# Editing a nanobody against versicolorin reductase

The target was versicolorin reductase from Sordariomycetes fungi, and the sequence used may represent only part of the protein. The site spanned helical residues, including an aspartate and a tyrosine, along with neighboring strands and loops.

Target sequence: MAIDSLSLDGKIAIVTGSGRENGIGAAIAVTLARNGAAVTIHYVSDSVTKRAHAVAQGVRADGGKAAVVQTSIETPEGAQYLVNETLRAFNTDHVDILSTCMTTANLTTKR

Starting nanobody: QVQLQESGGGLVQAGGSLRLSCAASGSTFNIHRTGWYRQAPGKQRELLASILVGGSTEYADSVKDRFTISRDNAKNTVYLQINSLKPEDTAVYYCNSRAQVLVEPYLEYWGQGTQVTVSS

Backbone model:
């Protein structure tokens, strides 16, 4: 029997805003991982930390690879951190897929 | 392994200020999200402020107008400036850093804490 599926095996994906299990980002990350990609779950707010790790745990429980990175991507330093942590987590020199969700939700800083 | 060391605590009069430092060692670059917490006797540890690698900050409402968190990546150090101190700010202050792990939810590193005592 042939498994007729689109394989992303060996591919590395970053999915921004994917820390909420009921969000579009998480759905994308889970789908990519089910097709063989290693996925980075990205989030910003401390309030999302437990949920983001739960999304990653779900990916791992299904046999997939997931990393979790908390950073703001509004600055070059934060964006570079997200890439660097992804490369380190998966021991790779490349990122194949970048999925971003354009949202109107903004991180509010107190200063 | 990352080791965190708080410093800058001490005895201060009400209305005074202190700058707490959280210095990381044992890793060349693994101070990720860093938070400052405090724990008064008989109370639960509470988050006061946090800072991300990119510089974004969050503050507890109880301290947002008096405390400022900042980061010096070259020194692997995070600071908490604590102003207009009140006796109820008396506590042990801890810093915490999170490291990403592939197999576990995440790994947290805690410092040993620095005592802040505010006299009336």
């Amino acid at each position: 029997m042939a498994i007729d599926s689109l394989s992303l095996d060996g591919k590395i994906a970053i999915v921004t805003g994917s820390g909420r299990e009921n969000g579009i980002g998480a759905a994308i990350a889970v789908t990519l991982a089910r097709n063989g990609a290693a996925v980075t779950i990205h989030y910003v707010s401390d309030s999302v930390t437990k949920r983001a790790h739960a999304v990653a745990q779900g990916v791992r429980a299904d046999g997939g690879k997931a990393a979790v990175v908390q950073t703001s991507i509004e600055t070059p330093e934060g964006a570079q951190y997200l890439v660097n942590e992804t490369l380190r987590a998966f021991n790779t020199d490349h990122v194949d897929i970048l999925s971003t969700c354009m949202t109107t939700a903004n991180l509010t800083t107190k200063r | 392994q990352v080791q965190l060391q708080e410093s800058g605590g001490g005895l201060v009069q009400a209305g005074g200020s202190l700058r707490l430092s959280c210095a990381a060692s044992g890793s060349t670059f693994n101070i990720h999200r860093t938070g400052w917490y405090r724990q008064a006797p008989g109370k639960q540890r509470e988050l006061l402020a946090s800072i991300l690698v990119g510089g974004s900050t969050e503050y507890a409402d109880s301290v947002k107008d008096r405390f400022t968190i900042s980061r010096d990546n070259a020194k692997n150090t995070v600071y908490l400036q604590i102003n207009s101190l009140k006796p109820e700010d008396t506590a042990v202050y801890y810093c915490n850093s999170r490291a990403q792990v592939l197999v576990e939810p995440y790994l947290e590193y805690w410092g040993q804490g620095t005592q802040v005592t505010v006299s009336s």

Every structure and every effect on binding described here came from computation, with none measured by experiment. Residues are numbered sequentially along each chain, not by an antibody scheme.

All three binding loops of the starting nanobody, CDR1 to CDR3, touched the target. Binder Arg33 and Arg98 formed salt bridges with target Asp46, while binder His32 and Val53 lay against target Tyr81. Each variant was made from, and compared with, the best design so far, called the incumbent.

## Asparagine in place of Ser50

With asparagine in place of Ser50 in CDR2, the variant scored above the starting design and became the incumbent. Serine had hydrogen-bonded to target Asp46, whereas asparagine packed against it, as did binder Leu47 from the framework. Binder Glu58 also ceased to crowd the like-charged aspartate. A snugger fit with less repulsion may have outweighed the lost bond and some lost CDR3 packing.

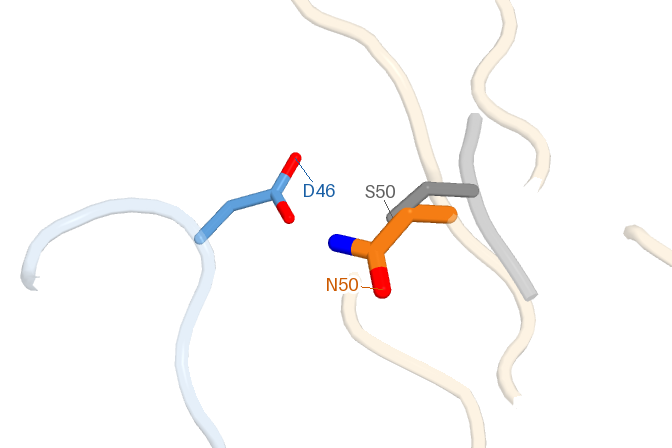
Asparagine in place of Ser50 beside target Asp46, with the old side chain gray, the new one orange and the target blue. These views use one predicted model apiece and draw its polar contacts as dashes; only those that persist from model to model count as bonds in the text.

## Histidine in place of Leu52

Histidine in place of Leu52 in CDR2 was predicted to impair binding severely. Leucine had rested against target Gln70 and Thr71, but the variant could not be placed reliably on the target. A flat, polar ring was probably a poor substitute for a branched hydrocarbon.

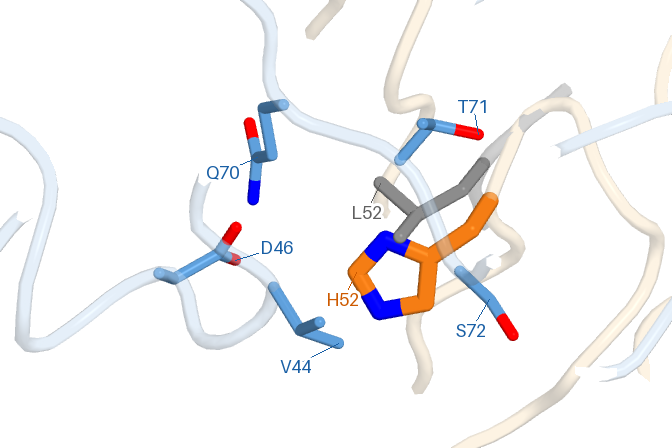
Histidine in place of Leu52, near target Val44, Gln70 and Thr71.

## Glutamine in place of Arg33

Glutamine in place of Arg33 in CDR1 scored far below the incumbent. Arginine had formed a salt bridge with target Asp46 and packed against it and Gln70. The shorter, neutral glutamine could not supply that charge pairing, which may explain why no dependable binding arrangement emerged.

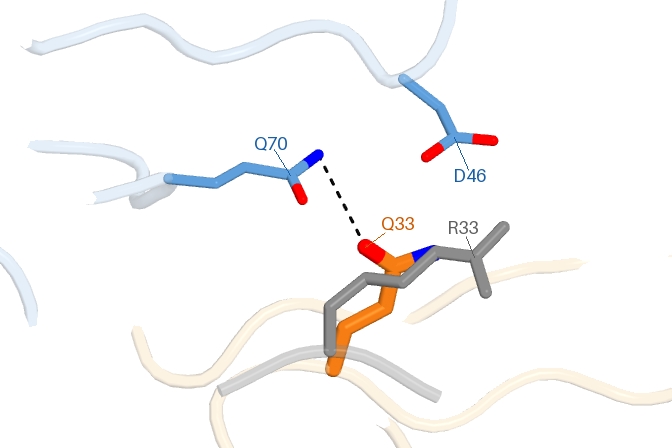
Glutamine in place of Arg33, with target Asp46 and Gln70.

## Leucine in place of Glu104

Leucine in place of Glu104 in CDR3 left predicted binding about the same, and the incumbent stayed. Glutamate had touched target Gln57 and formed a salt bridge with target Arg60, while leucine found no lasting partner. The bridge may have been worth little, or a new backbone hydrogen bond between binder Gln100 and target Arg88 may have compensated.

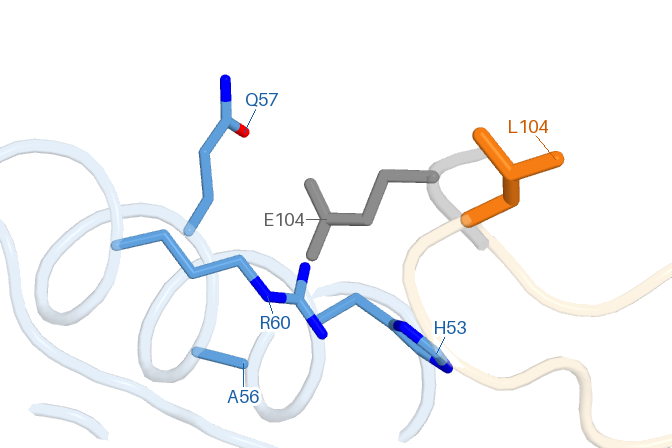
Leucine in place of Glu104, near target His53, Gln57 and Arg60.

## Arginine in place of Val53

The variant with arginine in place of Val53 in CDR2 scored below the incumbent. Valine had packed against target Glu77 and Tyr81. Arginine kept only the tyrosine contact and formed no salt bridge with the glutamate. Binder Ser56 and Arg98 also lost hydrogen bonds, so the long side chain may have disturbed more than the gains elsewhere repaid.

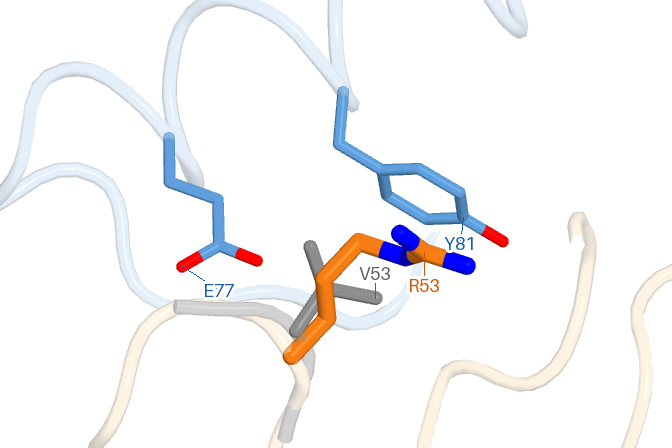
Arginine in place of Val53, with target Glu77 and Tyr81.

## Phenylalanine in place of Leu52

Phenylalanine in place of Leu52 was predicted to impair binding greatly, and the complex could not be modelled with confidence. Because phenylalanine is hydrophobic, polarity alone seemed unlikely to explain the histidine result. The space beside target Gln70 and Thr71 appeared to suit leucine's shape better than a ring.

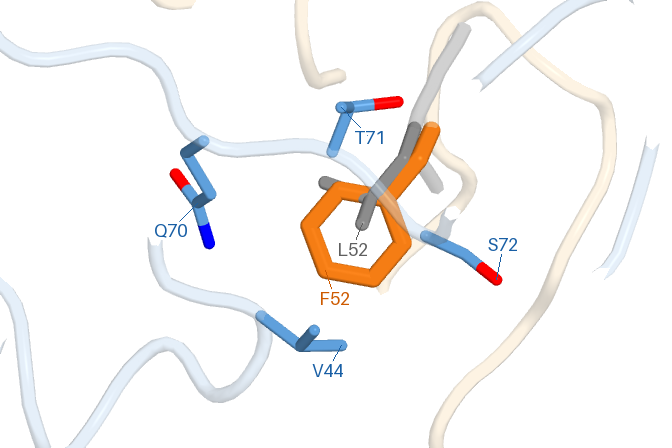
Phenylalanine in place of Leu52, near target Gln70, Thr71 and Ser72.

## Histidine in place of Asn50

Histidine in place of Asn50 scored far below the incumbent. It packed against target Asp46, as asparagine had, and added a hydrogen bond to it. However, binder Arg33, Leu47 and Glu58 lost packing on target Gln70, Asp46 and Ser45, respectively. The ring may have crowded these neighbors, a cost that even a new salt bridge from binder Arg71 to target Glu77 did not offset.

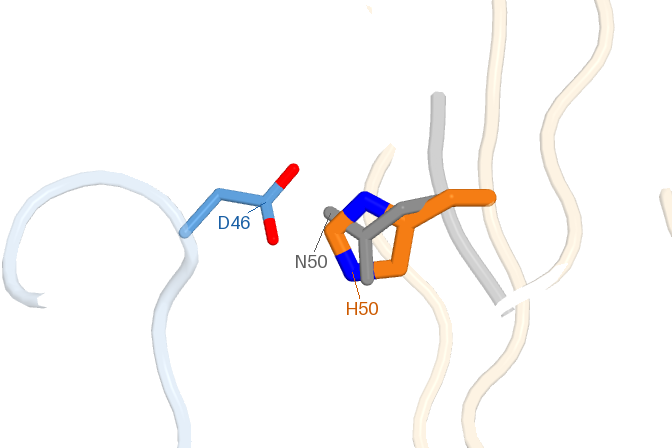
Histidine in place of Asn50, beside target Asp46.

## Alanine in place of Arg98

A large loss of binding was predicted for alanine in place of Arg98 in CDR3. Arginine had formed a salt bridge with target Asp46 and a hydrogen bond with target Thr49. A methyl group can make neither, and the modelled placement became unreliable, suggesting that this arginine anchored the loop.

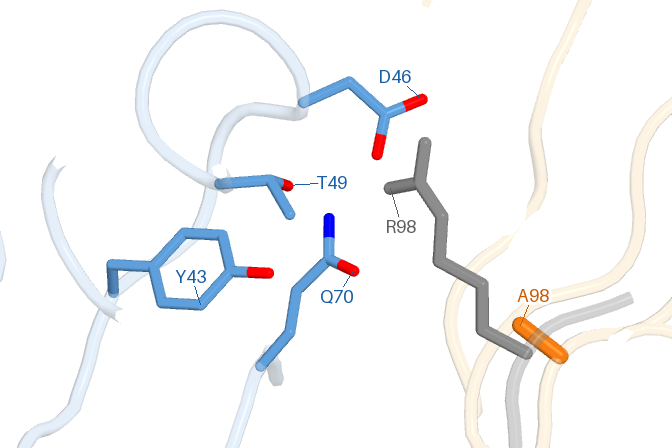
Alanine in place of Arg98, near target Asp46, Thr49 and Gln70.

## Arginine in place of Tyr106

Arginine in place of Tyr106 in CDR3 was predicted to impair binding. Tyrosine had lain against target Thr49 and His53, whereas arginine touched only the histidine. The broad ring probably covered this helical surface better than a flexible chain. Binder Glu58 also came close to the like-charged target Asp46 again.

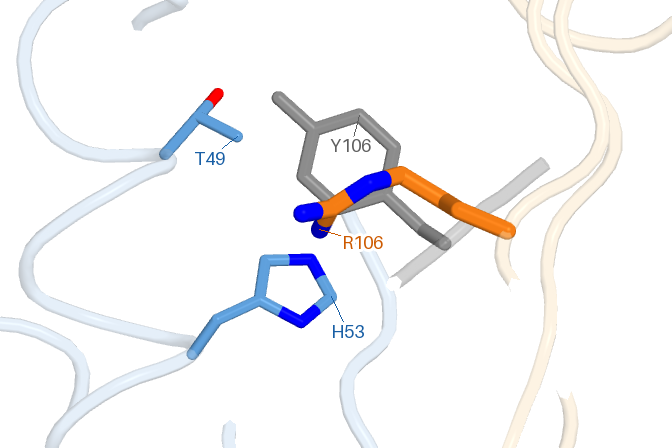
Arginine in place of Tyr106, with target Thr49 and His53.

## Asparagine in place of Arg98

With asparagine in place of Arg98, the design scored far below the incumbent and had no credible position on the target. Asparagine can donate hydrogen bonds, but it evidently lacked the reach or charge to replace arginine's links to target Asp46 and Thr49.

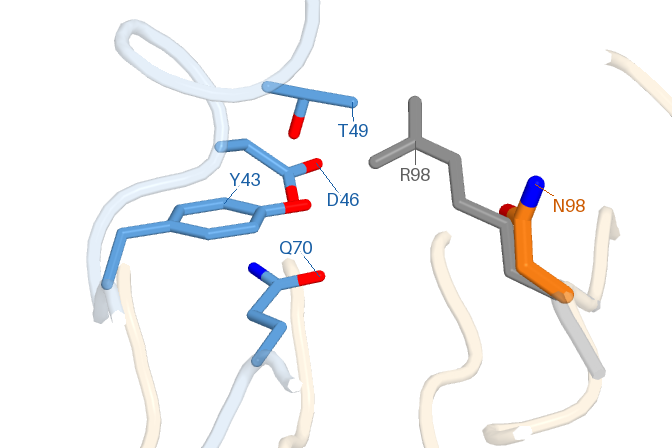
Asparagine in place of Arg98, laid onto the earlier design's pose near target Asp46 and Thr49.

## Tyrosine in place of Leu52

Tyrosine in place of Leu52 also scored far below the incumbent. Leucine's packing against target Gln70 and Thr71 gave way to an uncertain complex. Three ring side chains of differing polarity had now fared alike, pointing to bulk or shape as the likely constraint.

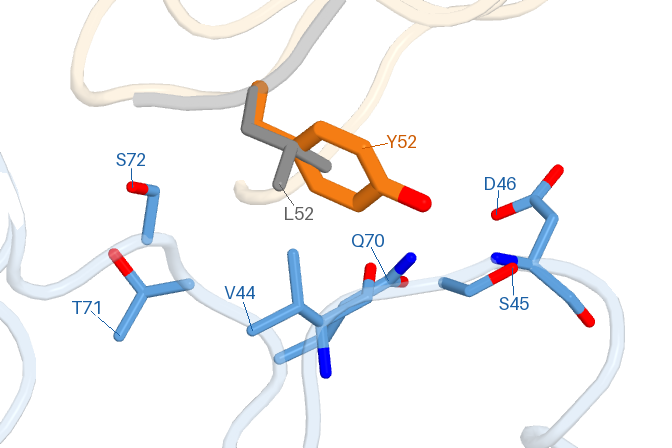
Tyrosine in place of Leu52, laid onto the earlier design's pose near target Val44, Gln70 and Thr71.

## Lysine in place of Arg98

Lysine in place of Arg98 was predicted to impair binding, though less than alanine or asparagine. It only grazed target Tyr43 and Gln70, losing the bonds to target Asp46 and Thr49. Positive charge seemed to help, but arginine's longer reach and forked guanidinium group were probably needed to engage both partners.

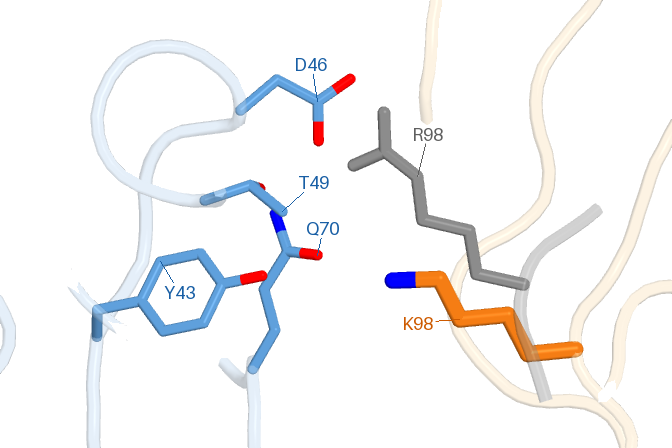
Lysine in place of Arg98, with target Tyr43, Asp46, Thr49 and Gln70.

## Glutamate in place of Val101

Glutamate in place of Val101 in CDR3 scored about level with the incumbent and was not kept. Valine had made no consistent contact, and glutamate gained a hydrogen bond to target His53. That bond may only have repaid the cost of drawing a charged group partly out of water.

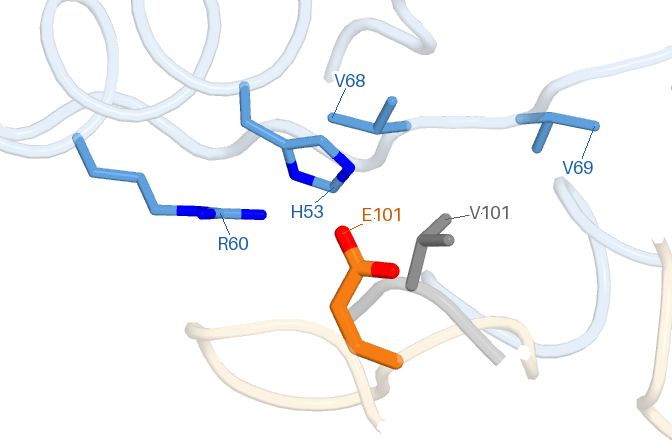
Glutamate in place of Val101, near target His53, Arg60 and Val68.

## Arginine in place of Asn50

Arginine in place of Asn50 was predicted to impair binding sharply. Asparagine had packed against target Asp46, but with arginine no trustworthy arrangement was found, despite the complementary charge. As with histidine, room may have been short, and binder Arg33 and Arg98 already paired with that aspartate.

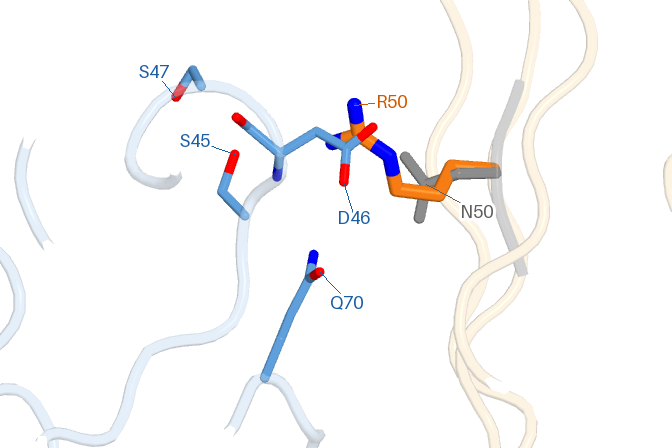
Arginine in place of Asn50, laid onto the earlier design's pose near target Ser45, Asp46 and Gln70.

## Proline in place of Gly54

Proline in place of Gly54 in CDR2 was predicted to improve binding greatly, and this variant became the incumbent. Glycine had only brushed target Thr75, Glu77 and Gly78, whereas the proline ring packed against the latter two. Proline also restricts the backbone and may have held the loop in a suitable shape.

Binder Asn50 and Arg98 gained hydrogen bonds to target Asp46 and Gln70, respectively. Binder His32, Arg33 and Leu52 lost some packing, and binder Glu58 neared the aspartate again, so the benefit probably reflected a wider resettling of the interface.

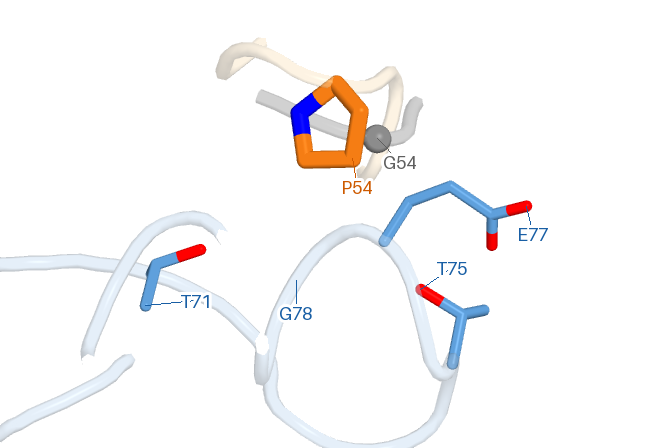
Proline in place of Gly54, with target Thr75, Glu77 and Gly78.

## Tyrosine in place of Ser56

Tyrosine in place of Ser56 in CDR2 scored above the proline-bearing incumbent and replaced it. Serine had scarcely reached target Ser72, while tyrosine packed against both that residue and target Val44, plausibly covering surface that had gone unused. Binder Tyr106 also gained packing on target His53, and binder Glu58 no longer crowded target Asp46.

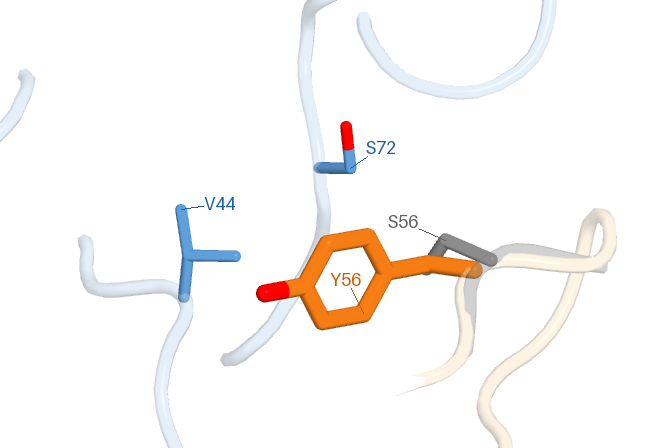
Tyrosine in place of Ser56, with target Val44 and Ser72.

## Leucine in place of Arg98

Leucine in place of Arg98 scored far below the new incumbent. Arginine had linked target Asp46, Thr49 and Gln70, but leucine made only a glancing contact with the threonine. Binder Gln100 also lost its hydrogen bonds to the backbone of target Gln70. Hydrophobic bulk apparently could not replace this polar network.

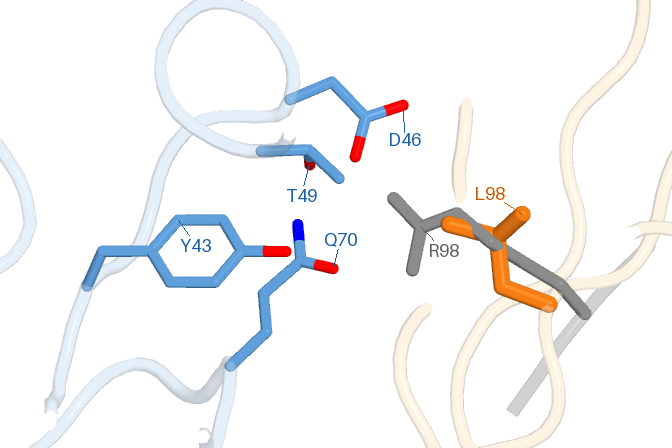
Leucine in place of Arg98, with target Asp46, Thr49 and Gln70.

## Glutamate in place of Val103

Glutamate in place of Val103 in CDR3 was predicted to impair binding severely. Valine had made only faint contact with target His53, and glutamate made no steady contact, so the local changes did not explain the result. The nanobody shifted, however, and binder Gln100 lost its bonds and packing with target Gln70. Valine may have helped shape the loop, and new contacts with target Thr71, Val68 and Ala89 did not compensate.

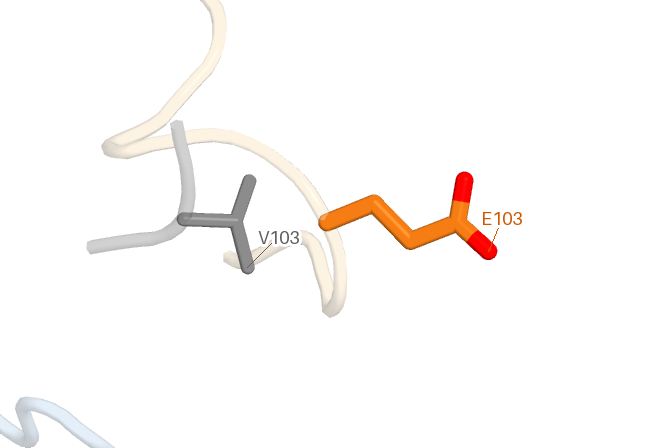
Glutamate in place of Val103, with the old binder laid onto the new pose and no target residue close enough to draw.

## Tyrosine in place of Gln100

Tyrosine in place of Gln100 in CDR3 scored far below the incumbent. Glutamine had packed against target Gln70 and Tyr81 and hydrogen-bonded to the Gln70 backbone. Tyrosine kept a hydrogen bond to that backbone but lost the main-chain pairing and packed against target Val68 and Val69 instead.

The nanobody shifted, and binder Arg98, Val101 and Leu102 lost contacts with target Gln70, Glu85 and Tyr43, respectively. The ring probably pushed CDR3 out of alignment with the target strand.

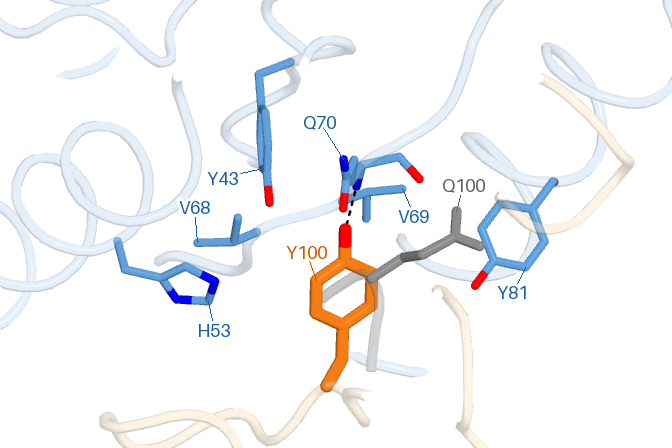
Tyrosine in place of Gln100 near target Val68, Val69, Gln70 and Tyr81, with the old binder laid onto the new pose.

## The resulting design

The best design carried asparagine in place of Ser50, proline in place of Gly54 and tyrosine in place of Ser56, all in CDR2. It scored far above the starting nanobody, and its interface was predicted with confidence.

Final nanobody: QVQLQESGGGLVQAGGSLRLSCAASGSTFNIHRTGWYRQAPGKQRELLANILVPGYTEYADSVKDRFTISRDNAKNTVYLQINSLKPEDTAVYYCNSRAQVLVEPYLEYWGQGTQVTVSS

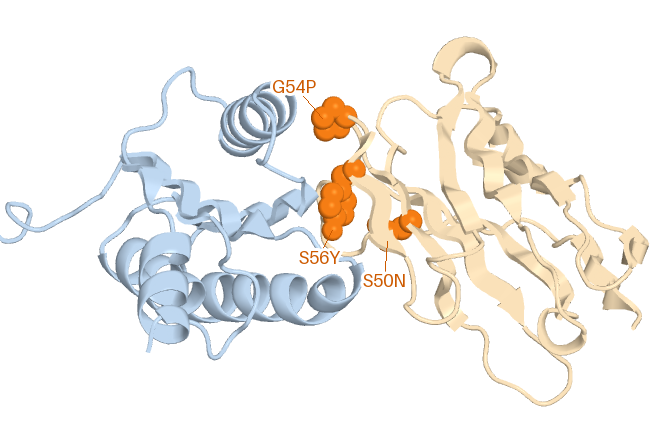
The final complex, with the target pale blue, the binder pale orange and the side chains that differ from the start as orange spheres.

## What this target wants from a binder

The predictions favored a polar core around target Asp46, with arginines at binder positions 33 and 98 and a compact asparagine at 50. They also favored glutamine at binder position 100, which with Leu102 paired the CDR3 backbone with the target strand at Gln70 and Val68.

Around that core, the preferred binder side chains packed closely. These were leucine at 52 against target Gln70, valine at 53 against target Tyr81, proline at 54 against target Glu77 and Gly78, tyrosine at 56 across target Val44 and Ser72, and tyrosine at 106 against target His53.

The models argued against replacing either core arginine, and against rings at binder positions 52 and 100, bulky residues at 50, arginine at 53 or 106, and glutamate at 103. Positions 101 and 104 each tolerated the one edit tried. Overall, the predictions favored extending CDR2 packing while preserving the Asp46 network and the alignment of CDR3.